# Fitting a helical minibinder to a bacterial β-sheet

How does a helical protein grip a sheet whose aromatic and aliphatic side chains lie among charged ones? It must cover greasy surface without stranding polar groups that were content in water. The sheet here belongs to a DUF6252 family protein from Mucilaginibacter, and the binder has 92 residues.

Target sequence: MKKNLLLLSVLFLFLTACGKKDCCVMPKQPFITAEKNSAHWTADPTSSTLVGDTVAIFGTNFSTTLEETLTLQFKASAPGKYTLKGKQAWYYNTIGRDVIVSEYQLDDTFANSVEITAFNKDSNVIAGTFSVKLKHTYPSDKPASLQFLNGKFQIQLHKYK

Starting binder: RDPVRIRGMSMADYIMMIIGLMPESQARRIRRFLRRMSRRRLELRQLEQAESDSDSERRRRQLRLQLEEDEEEMDRIEEELVRAWRRRLRRR

In silico complex, binder last:
Amino acid sequence: MKKNLLLLSVLFLFLTACGKKDCCVMPKQPFITAEKNSAHWTADPTSSTLVGDTVAIFGTNFSTTLEETLTLQFKASAPGKYTLKGKQAWYYNTIGRDVIVSEYQLDDTFANSVEITAFNKDSNVIAGTFSVKLKHTYPSDKPASLQFLNGKFQIQLHKYK
Amino acid sequence: RDPVRIRGMSMADYIMMIIGLMPESQARRIRRFLRRMSRRRLELRQLEQAESDSDSERRRRQLRLQLEEDEEEMDRIEEELVRAWRRRLRRR
Repeated sequence: MKKNLLLLSVLFLFLTACGKKDCCVMPKQPFITAEKNSAHWTADPTSSTLVGDTVAIFGTNFSTTLEETLTLQFKASAPGKYTLKGKQAWYYNTIGRDVIVSEYQLDDTFANSVEITAFNKDSNVIAGTFSVKLKHTYPSDKPASLQFLNGKFQIQLHKYK
Repeated sequence: RDPVRIRGMSMADYIMMIIGLMPESQARRIRRFLRRMSRRRLELRQLEQAESDSDSERRRRQLRLQLEEDEEEMDRIEEELVRAWRRRLRRR
């Protein structure tokens, strides 16, 4: 009885102490995740940038023998839903981060979108969700597709310029 | 490599971003050029991993010369793109 009250009191003090200084600013690891063709997918968003009003989200993954990059590119200045088409998304594989060996472009027959749920213009932190489908375009001849569903991100954008 | 790290992206990532901002005809031209350069780089990497002989050494040398020319052309393309992009951002 008394020991349980002391544990609750100590836990309560920890919770209230987080409000005094910047100690409650927990470092948030930037992330991008999705279900890529129904498999859990994670990527490194460090290259993501803001150029004027254009957000360019990059998710890279080097855990396989072929490097992969998903890009989403759109104009945005506020939370909201953004439809993507044409050149606004790419997926490509590289070797040595410079040799492109395959490319996928957006499949415009799919309802491709990004929803921004938070956009802090002072810190350039952006959070949201996405859902895109891409079709293979290079090298030619292979009918293949990629779906990135239930995409989620929280990203520190590098402000370019 | 350091200029790419300062920007937070590889050269491939940077170029793919820029062609996304361009008219389709210009984007197709640059994409064709990148694919050709990537094929040459891939062949060179494969030859460098294989056993060396006189034929493969001659092909490697040819590819390196072609890639030097490709890199010079890439620099010219990038300069053209940056200038065109800056002109579009400046208002009259």

Every structure and binding effect described here is computed, and none is measured. Swaps always refer to binder residues, and each is made on the best design so far.

## 1. Positions 35 and 89

True or false: R35→H/L89→A weakens predicted binding? False; it strengthens it greatly, and both swaps are carried forward. In helix 2, H35 still rests on target Y138 but replaces arginine's salt bridge to target E103 with a hydrogen bond. In helix 3, position 89 loses a marginal contact. Binder L34 now packs on target I100, suggesting a snugger fit, though neither swap can take sole credit.

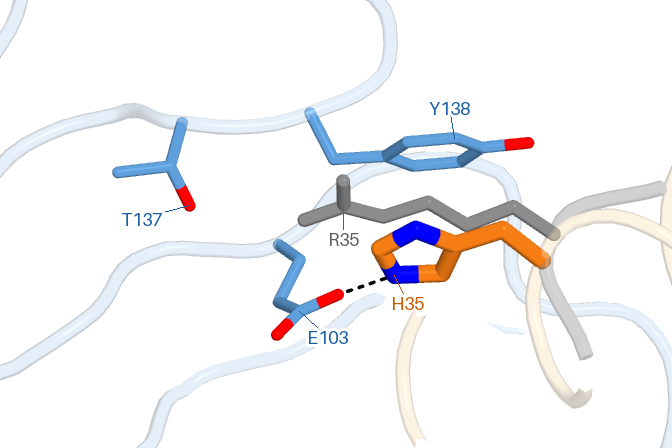
R35→H near target E103, T137 and Y138, with the old side chain gray, the new one orange and target residues blue. Only one of the repeated predictions is pictured each time, with dashes for its possible hydrogen bonds; the text follows the consensus of the predictions, so the two can differ.

## 2. Positions 6 and 31

How does I6→V/R31→Q affect the computed favourability of binding? Hardly at all, so neither is kept. In the opening loop, valine preserves packing on target H158 and Y160 and adds S47 and T49. In helix 2, Q31 stays on target W90 and hydrogen-bonds to E103, so arginine's salt bridge there seems replaceable.

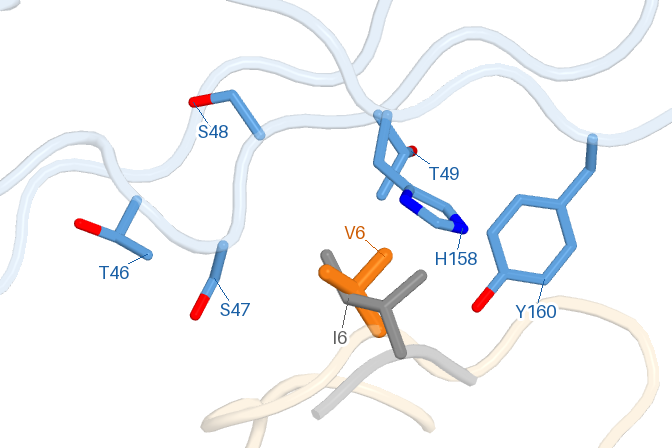
I6→V near target S47, T49, H158 and Y160.

## 3. Positions 5 and 38

What does R5→K/S38→T do to predicted affinity? It lowers it. Loop position 5 contributes little contact either way. In helix 2, S38 packs on target V99 and I100 and hydrogen-bonds to the I100 backbone, whereas threonine keeps only V99. Its extra methyl may prevent a close approach.

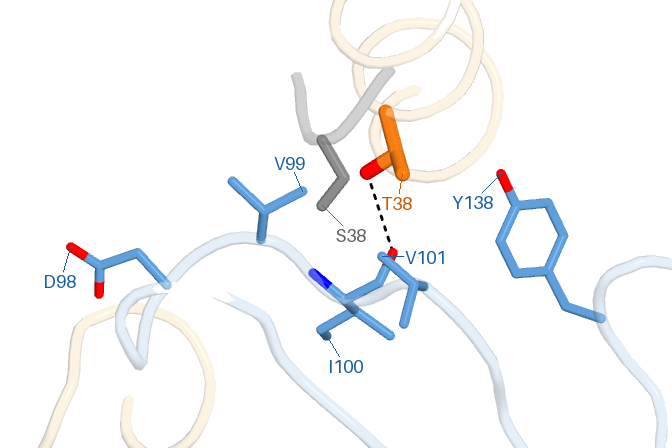
S38→T near target V99 and I100.

## 4. Positions 6 and 39

How does I6→V/R39→K compare with the best design so far? It probably matches it and is not kept. Valine again covers target H158 and Y160, while K39 in helix 2 settles against target Y138, which arginine only grazes. Both swaps conserve the side chain's character.

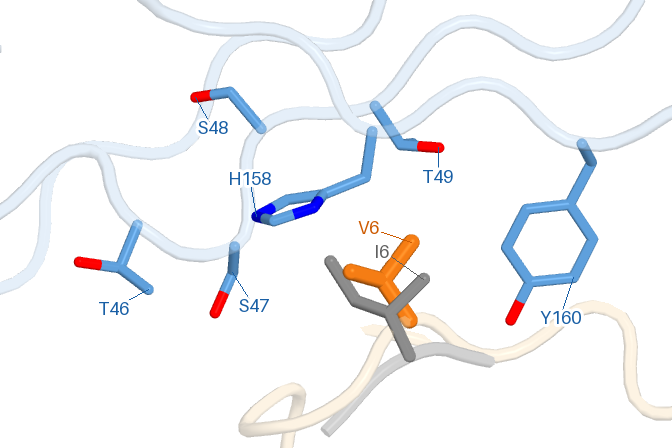
I6→V near target T49, H158 and Y160.

## 5. Positions 23 and 24

Is it true that P23→L/E24→D weakens modelled binding? Yes, severely. Yet position 23 has no steady target contact, and D24 keeps the salt bridge to target K87, so local contacts do not explain the loss. Proline may help shape the turn into helix 2, but the swaps are not tested separately.

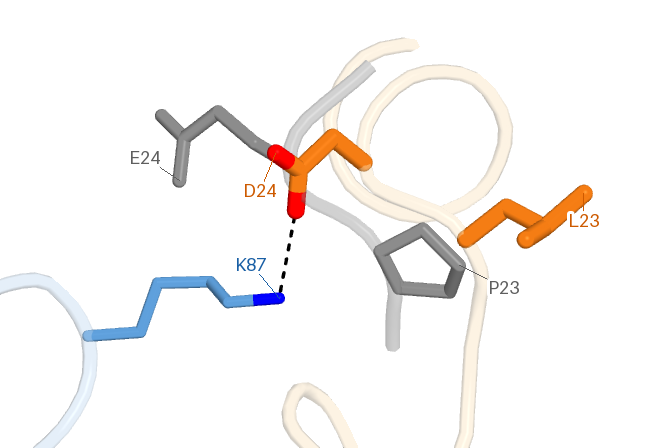
P23→L/E24→D near target K87.

## 6. Positions 5 and 38

What happens to the favourability of binding with R5→W/S38→V? It is predicted to fall. W5 finds no steady partner, and V38, lacking a hydroxyl, loses the hydrogen bond and packing with target I100. Threonine has a hydroxyl and loses them too, so branching near the backbone may be the shared problem.

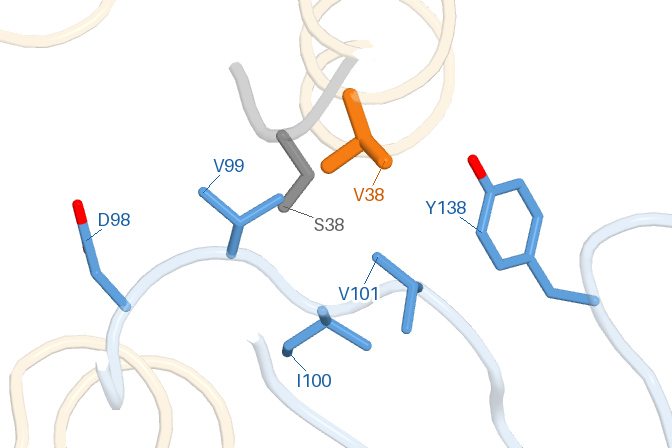
S38→V near target V99 and I100.

## 7. Position 16

What does M16→R do to expected affinity? It lowers it sharply. In helix 1, methionine lies on target W90 and Y92. Arginine keeps those contacts and adds others, including a salt bridge to target E103, but binder R31 loses its own bridge to that residue. Burying a charge and competing for an occupied partner plausibly outweigh the gains.

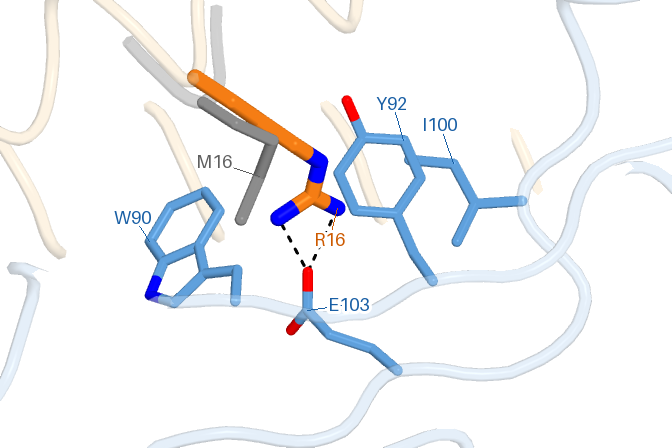
M16→R near target W90, Y92, I100 and E103.

## 8. Position 5

How does R5→E measure up? It probably equals the best design so far, which stays. Glutamate merely brushes target H158. Tolerance of a charge reversal here suggests that position 38 drives the losses in designs 3 and 6.

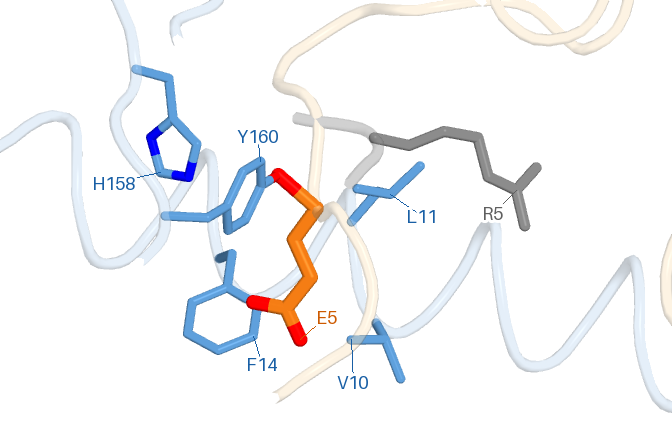
R5→E near target H158 and Y160, with the old binder laid onto the new pose.

## 9. Position 12

True or false: A12→L reduces predicted binding? False; binding improves, and leucine is carried forward. From helix 1, alanine reaches only target I100, while leucine also reaches Y92. Covering more hydrophobic surface probably pays for the hydrogen bonds lost elsewhere, to target R97 and T137.

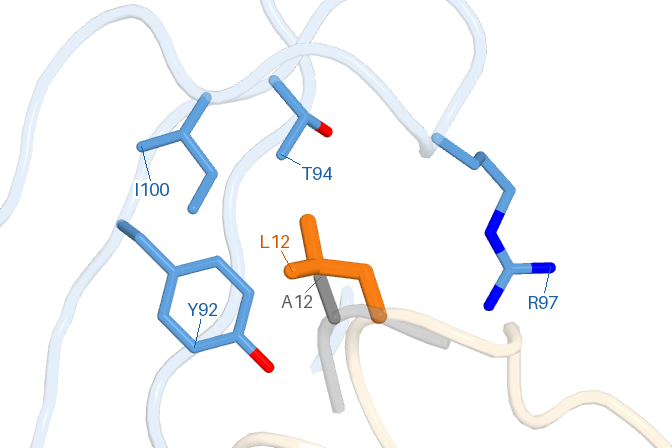
A12→L near target Y92 and I100.

## 10. Position 39

Does R39→K alone make binding more or less favourable? Neither, by the computation, and it is not kept. Lysine again packs on target Y138, so a closer contact need not bring a benefit.

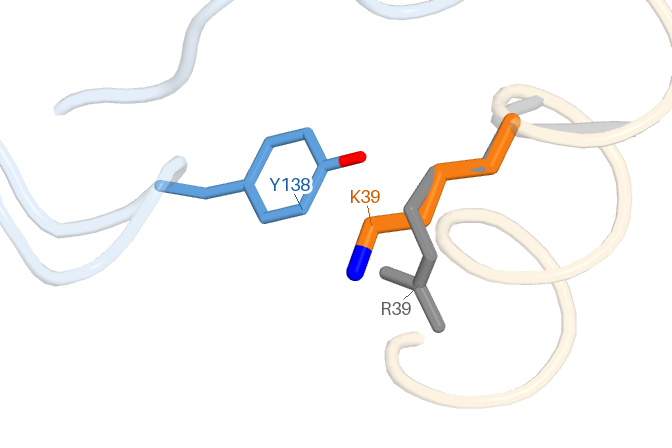
R39→K beside target Y138.

## 11. Positions 13 and 19

What does D13→R/I19→P do to modelled affinity? It lowers it drastically, and the binder cannot be placed with confidence. D13 had packed on target F58, hydrogen-bonded to Y92 and paired with R97, which arginine would be expected to repel. I19 scarcely meets the target, but proline could disrupt helix 1. Either swap might be responsible.

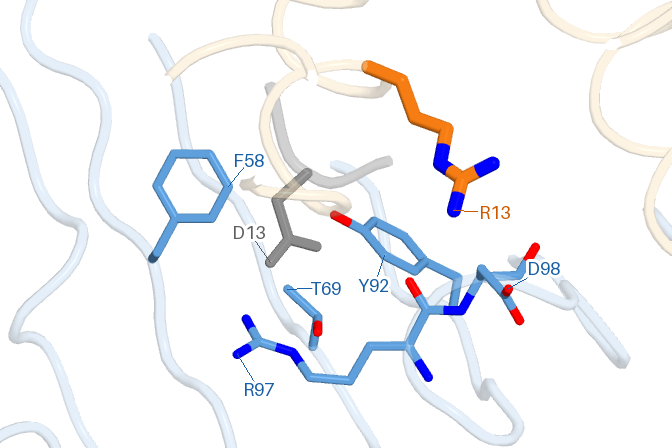
D13→R near target F58, Y92 and R97, with the variant laid onto the earlier design's pose.

## 12. Position 89

How does A89→K fare against the best design so far? It probably ties, so alanine stays. Lysine only skims target Y160 and K161, apparently too peripheral for its charge to matter.

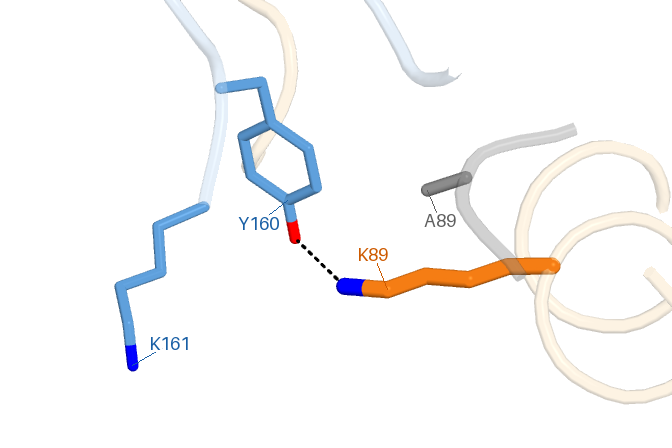
A89→K near target Y160 and K161.

## 13. Position 88

Is it true that R88→Y weakens computed binding? No; binding is about the same, and arginine stays. In helix 3, R88 packs on target V51 and hydrogen-bonds to T54, but sits near the positive K75. Tyrosine gives up both the contacts and the charge, effects that may cancel.

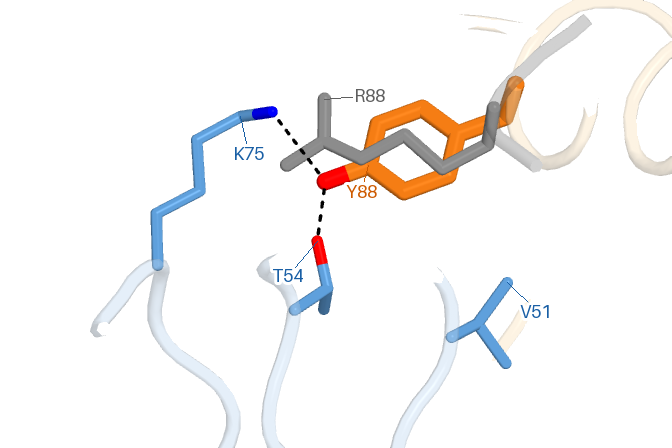
R88→Y near target V51, T54 and K75.

## 14. Positions 21 and 85

How is the predicted favourability of binding affected by L21→F/W85→A? It rises, and both are carried forward. In helix 1, F21 packs on target V51 and T54, where leucine made only glancing contact. In helix 3, A85 gives up V51 but keeps target Y160, which binder Y14 now also engages. Removing tryptophan may make room for helix 1, though only the pair is tested.

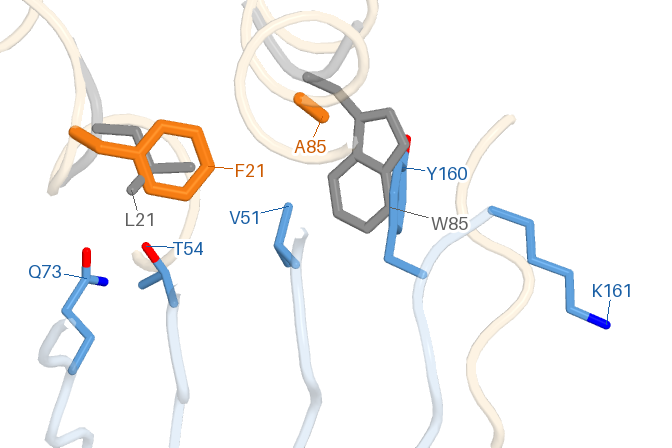
L21→F/W85→A near target V51, T54 and Y160.

## 15. Position 13

What does D13→E do to expected affinity? It lowers it. Glutamate keeps the salt bridge to target R97 but shifts from F58 to F62 and loses the hydrogen bond to Y92. Binder G8 and M9 also lose backbone hydrogen bonds to target S47. Length seems to matter even when charge is preserved.

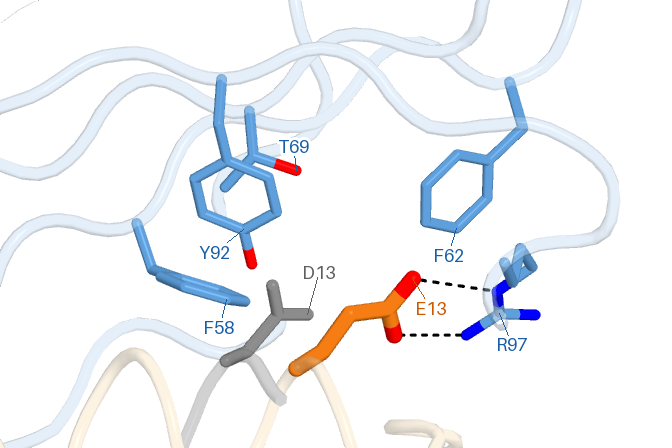
D13→E near target F58, F62, Y92 and R97.

## 16. Positions 13 and 20

How does D13→E/G20→N compare? It probably underperforms the best design so far. N20 in helix 1 adds packing on target K87 and W90, but the Y92 and S47 hydrogen bonds vanish again. The new packing apparently cannot compensate.

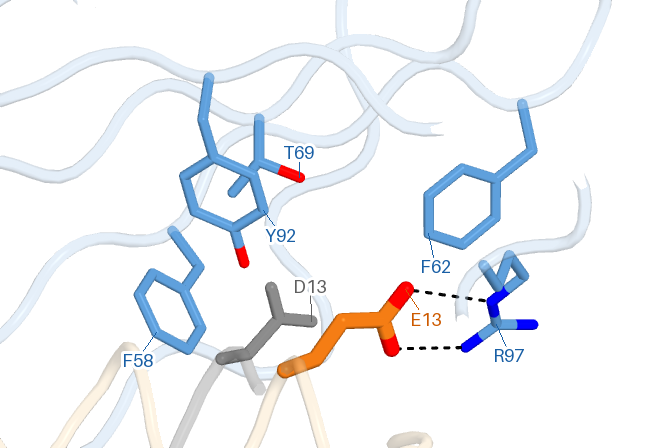
D13→E near target F58, Y92 and R97.

## 17. Positions 4 and 13

True or false: V4→G/D13→E weakens predicted binding? True. G4 in the opening loop only grazes target Y160, while E13 again misses target F58 and Y92. Glutamate alone produces a loss, making it the likelier cause.

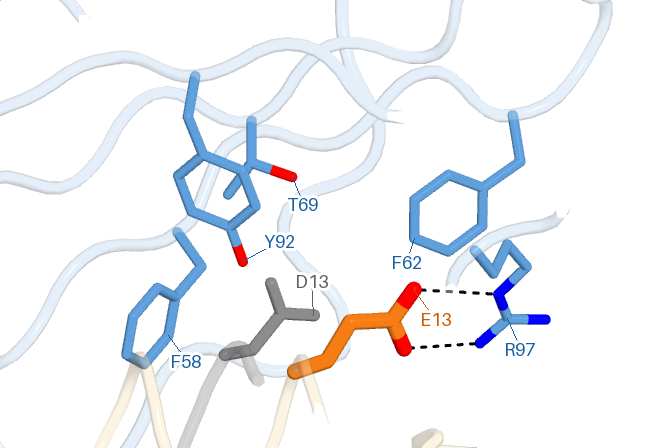
D13→E beside target F58, F62, Y92 and R97.

## 18. Positions 6 and 14

How does I6→P/Y14→F change the computed favourability of binding? Very little, and neither is kept. Proline holds target H158 and Y160 but releases S47 and T49. In helix 1, F14 still packs on Y160, so tyrosine's hydrogen bond seems dispensable, perhaps offset by a new one from binder V4's backbone.

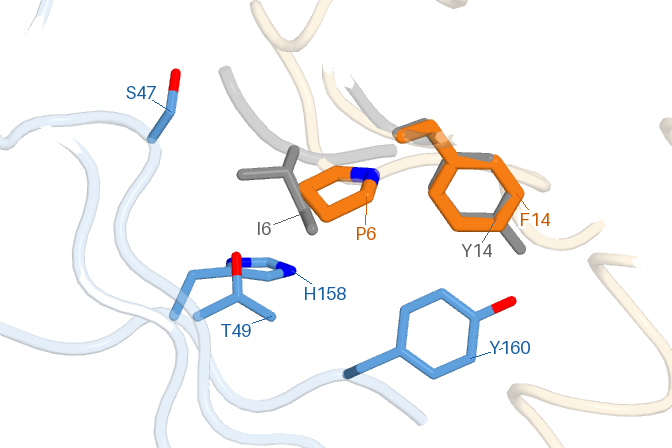
I6→P/Y14→F near target S47, T49, H158 and Y160.

## What this target wants

The best overall is design 14, carrying A12→L/L21→F/R35→H/W85→A/L89→A. It is predicted to bind far better than the start, with a confidently modelled interface.

Final binder: RDPVRIRGMSMLDYIMMIIGFMPESQARRIRRFLHRMSRRRLELRQLEQAESDSDSERRRRQLRLQLEEDEEEMDRIEEELVRAARRRARRR

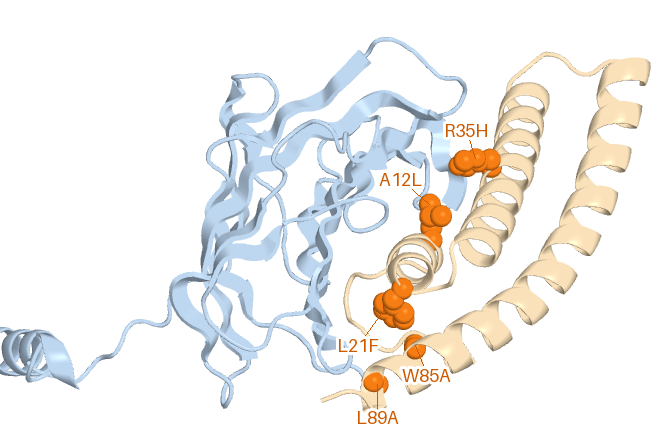
The whole final complex, with the target pale blue, the binder pale orange and side chains that differ from the start as orange spheres.

The predictions favor a hydrophobic face on binder helix 1: L12 against target I100, M16 on W90 and Y92, M17 across V51, A56 and F58, and F21, paired with a small residue at 85, on V51 and T54. Among these belongs a short acid, D13, meeting target Y92 and R97.

On helix 2, they favor a small, unbranched serine at 38 against the target's I100 backbone, and polar partners for target E103, with H35 supported only alongside A89. Binder positions 5, 6, 39, 88 and 89 appear more forgiving.

The predictions argue against arginine at 16, glutamate at 13 and β-branched residues at 38. Reversing the charge at 13 together with a proline in helix 1 also fares poorly, as does altering P23 and E24 together. Extra contacts seem to help only when the surrounding fit survives.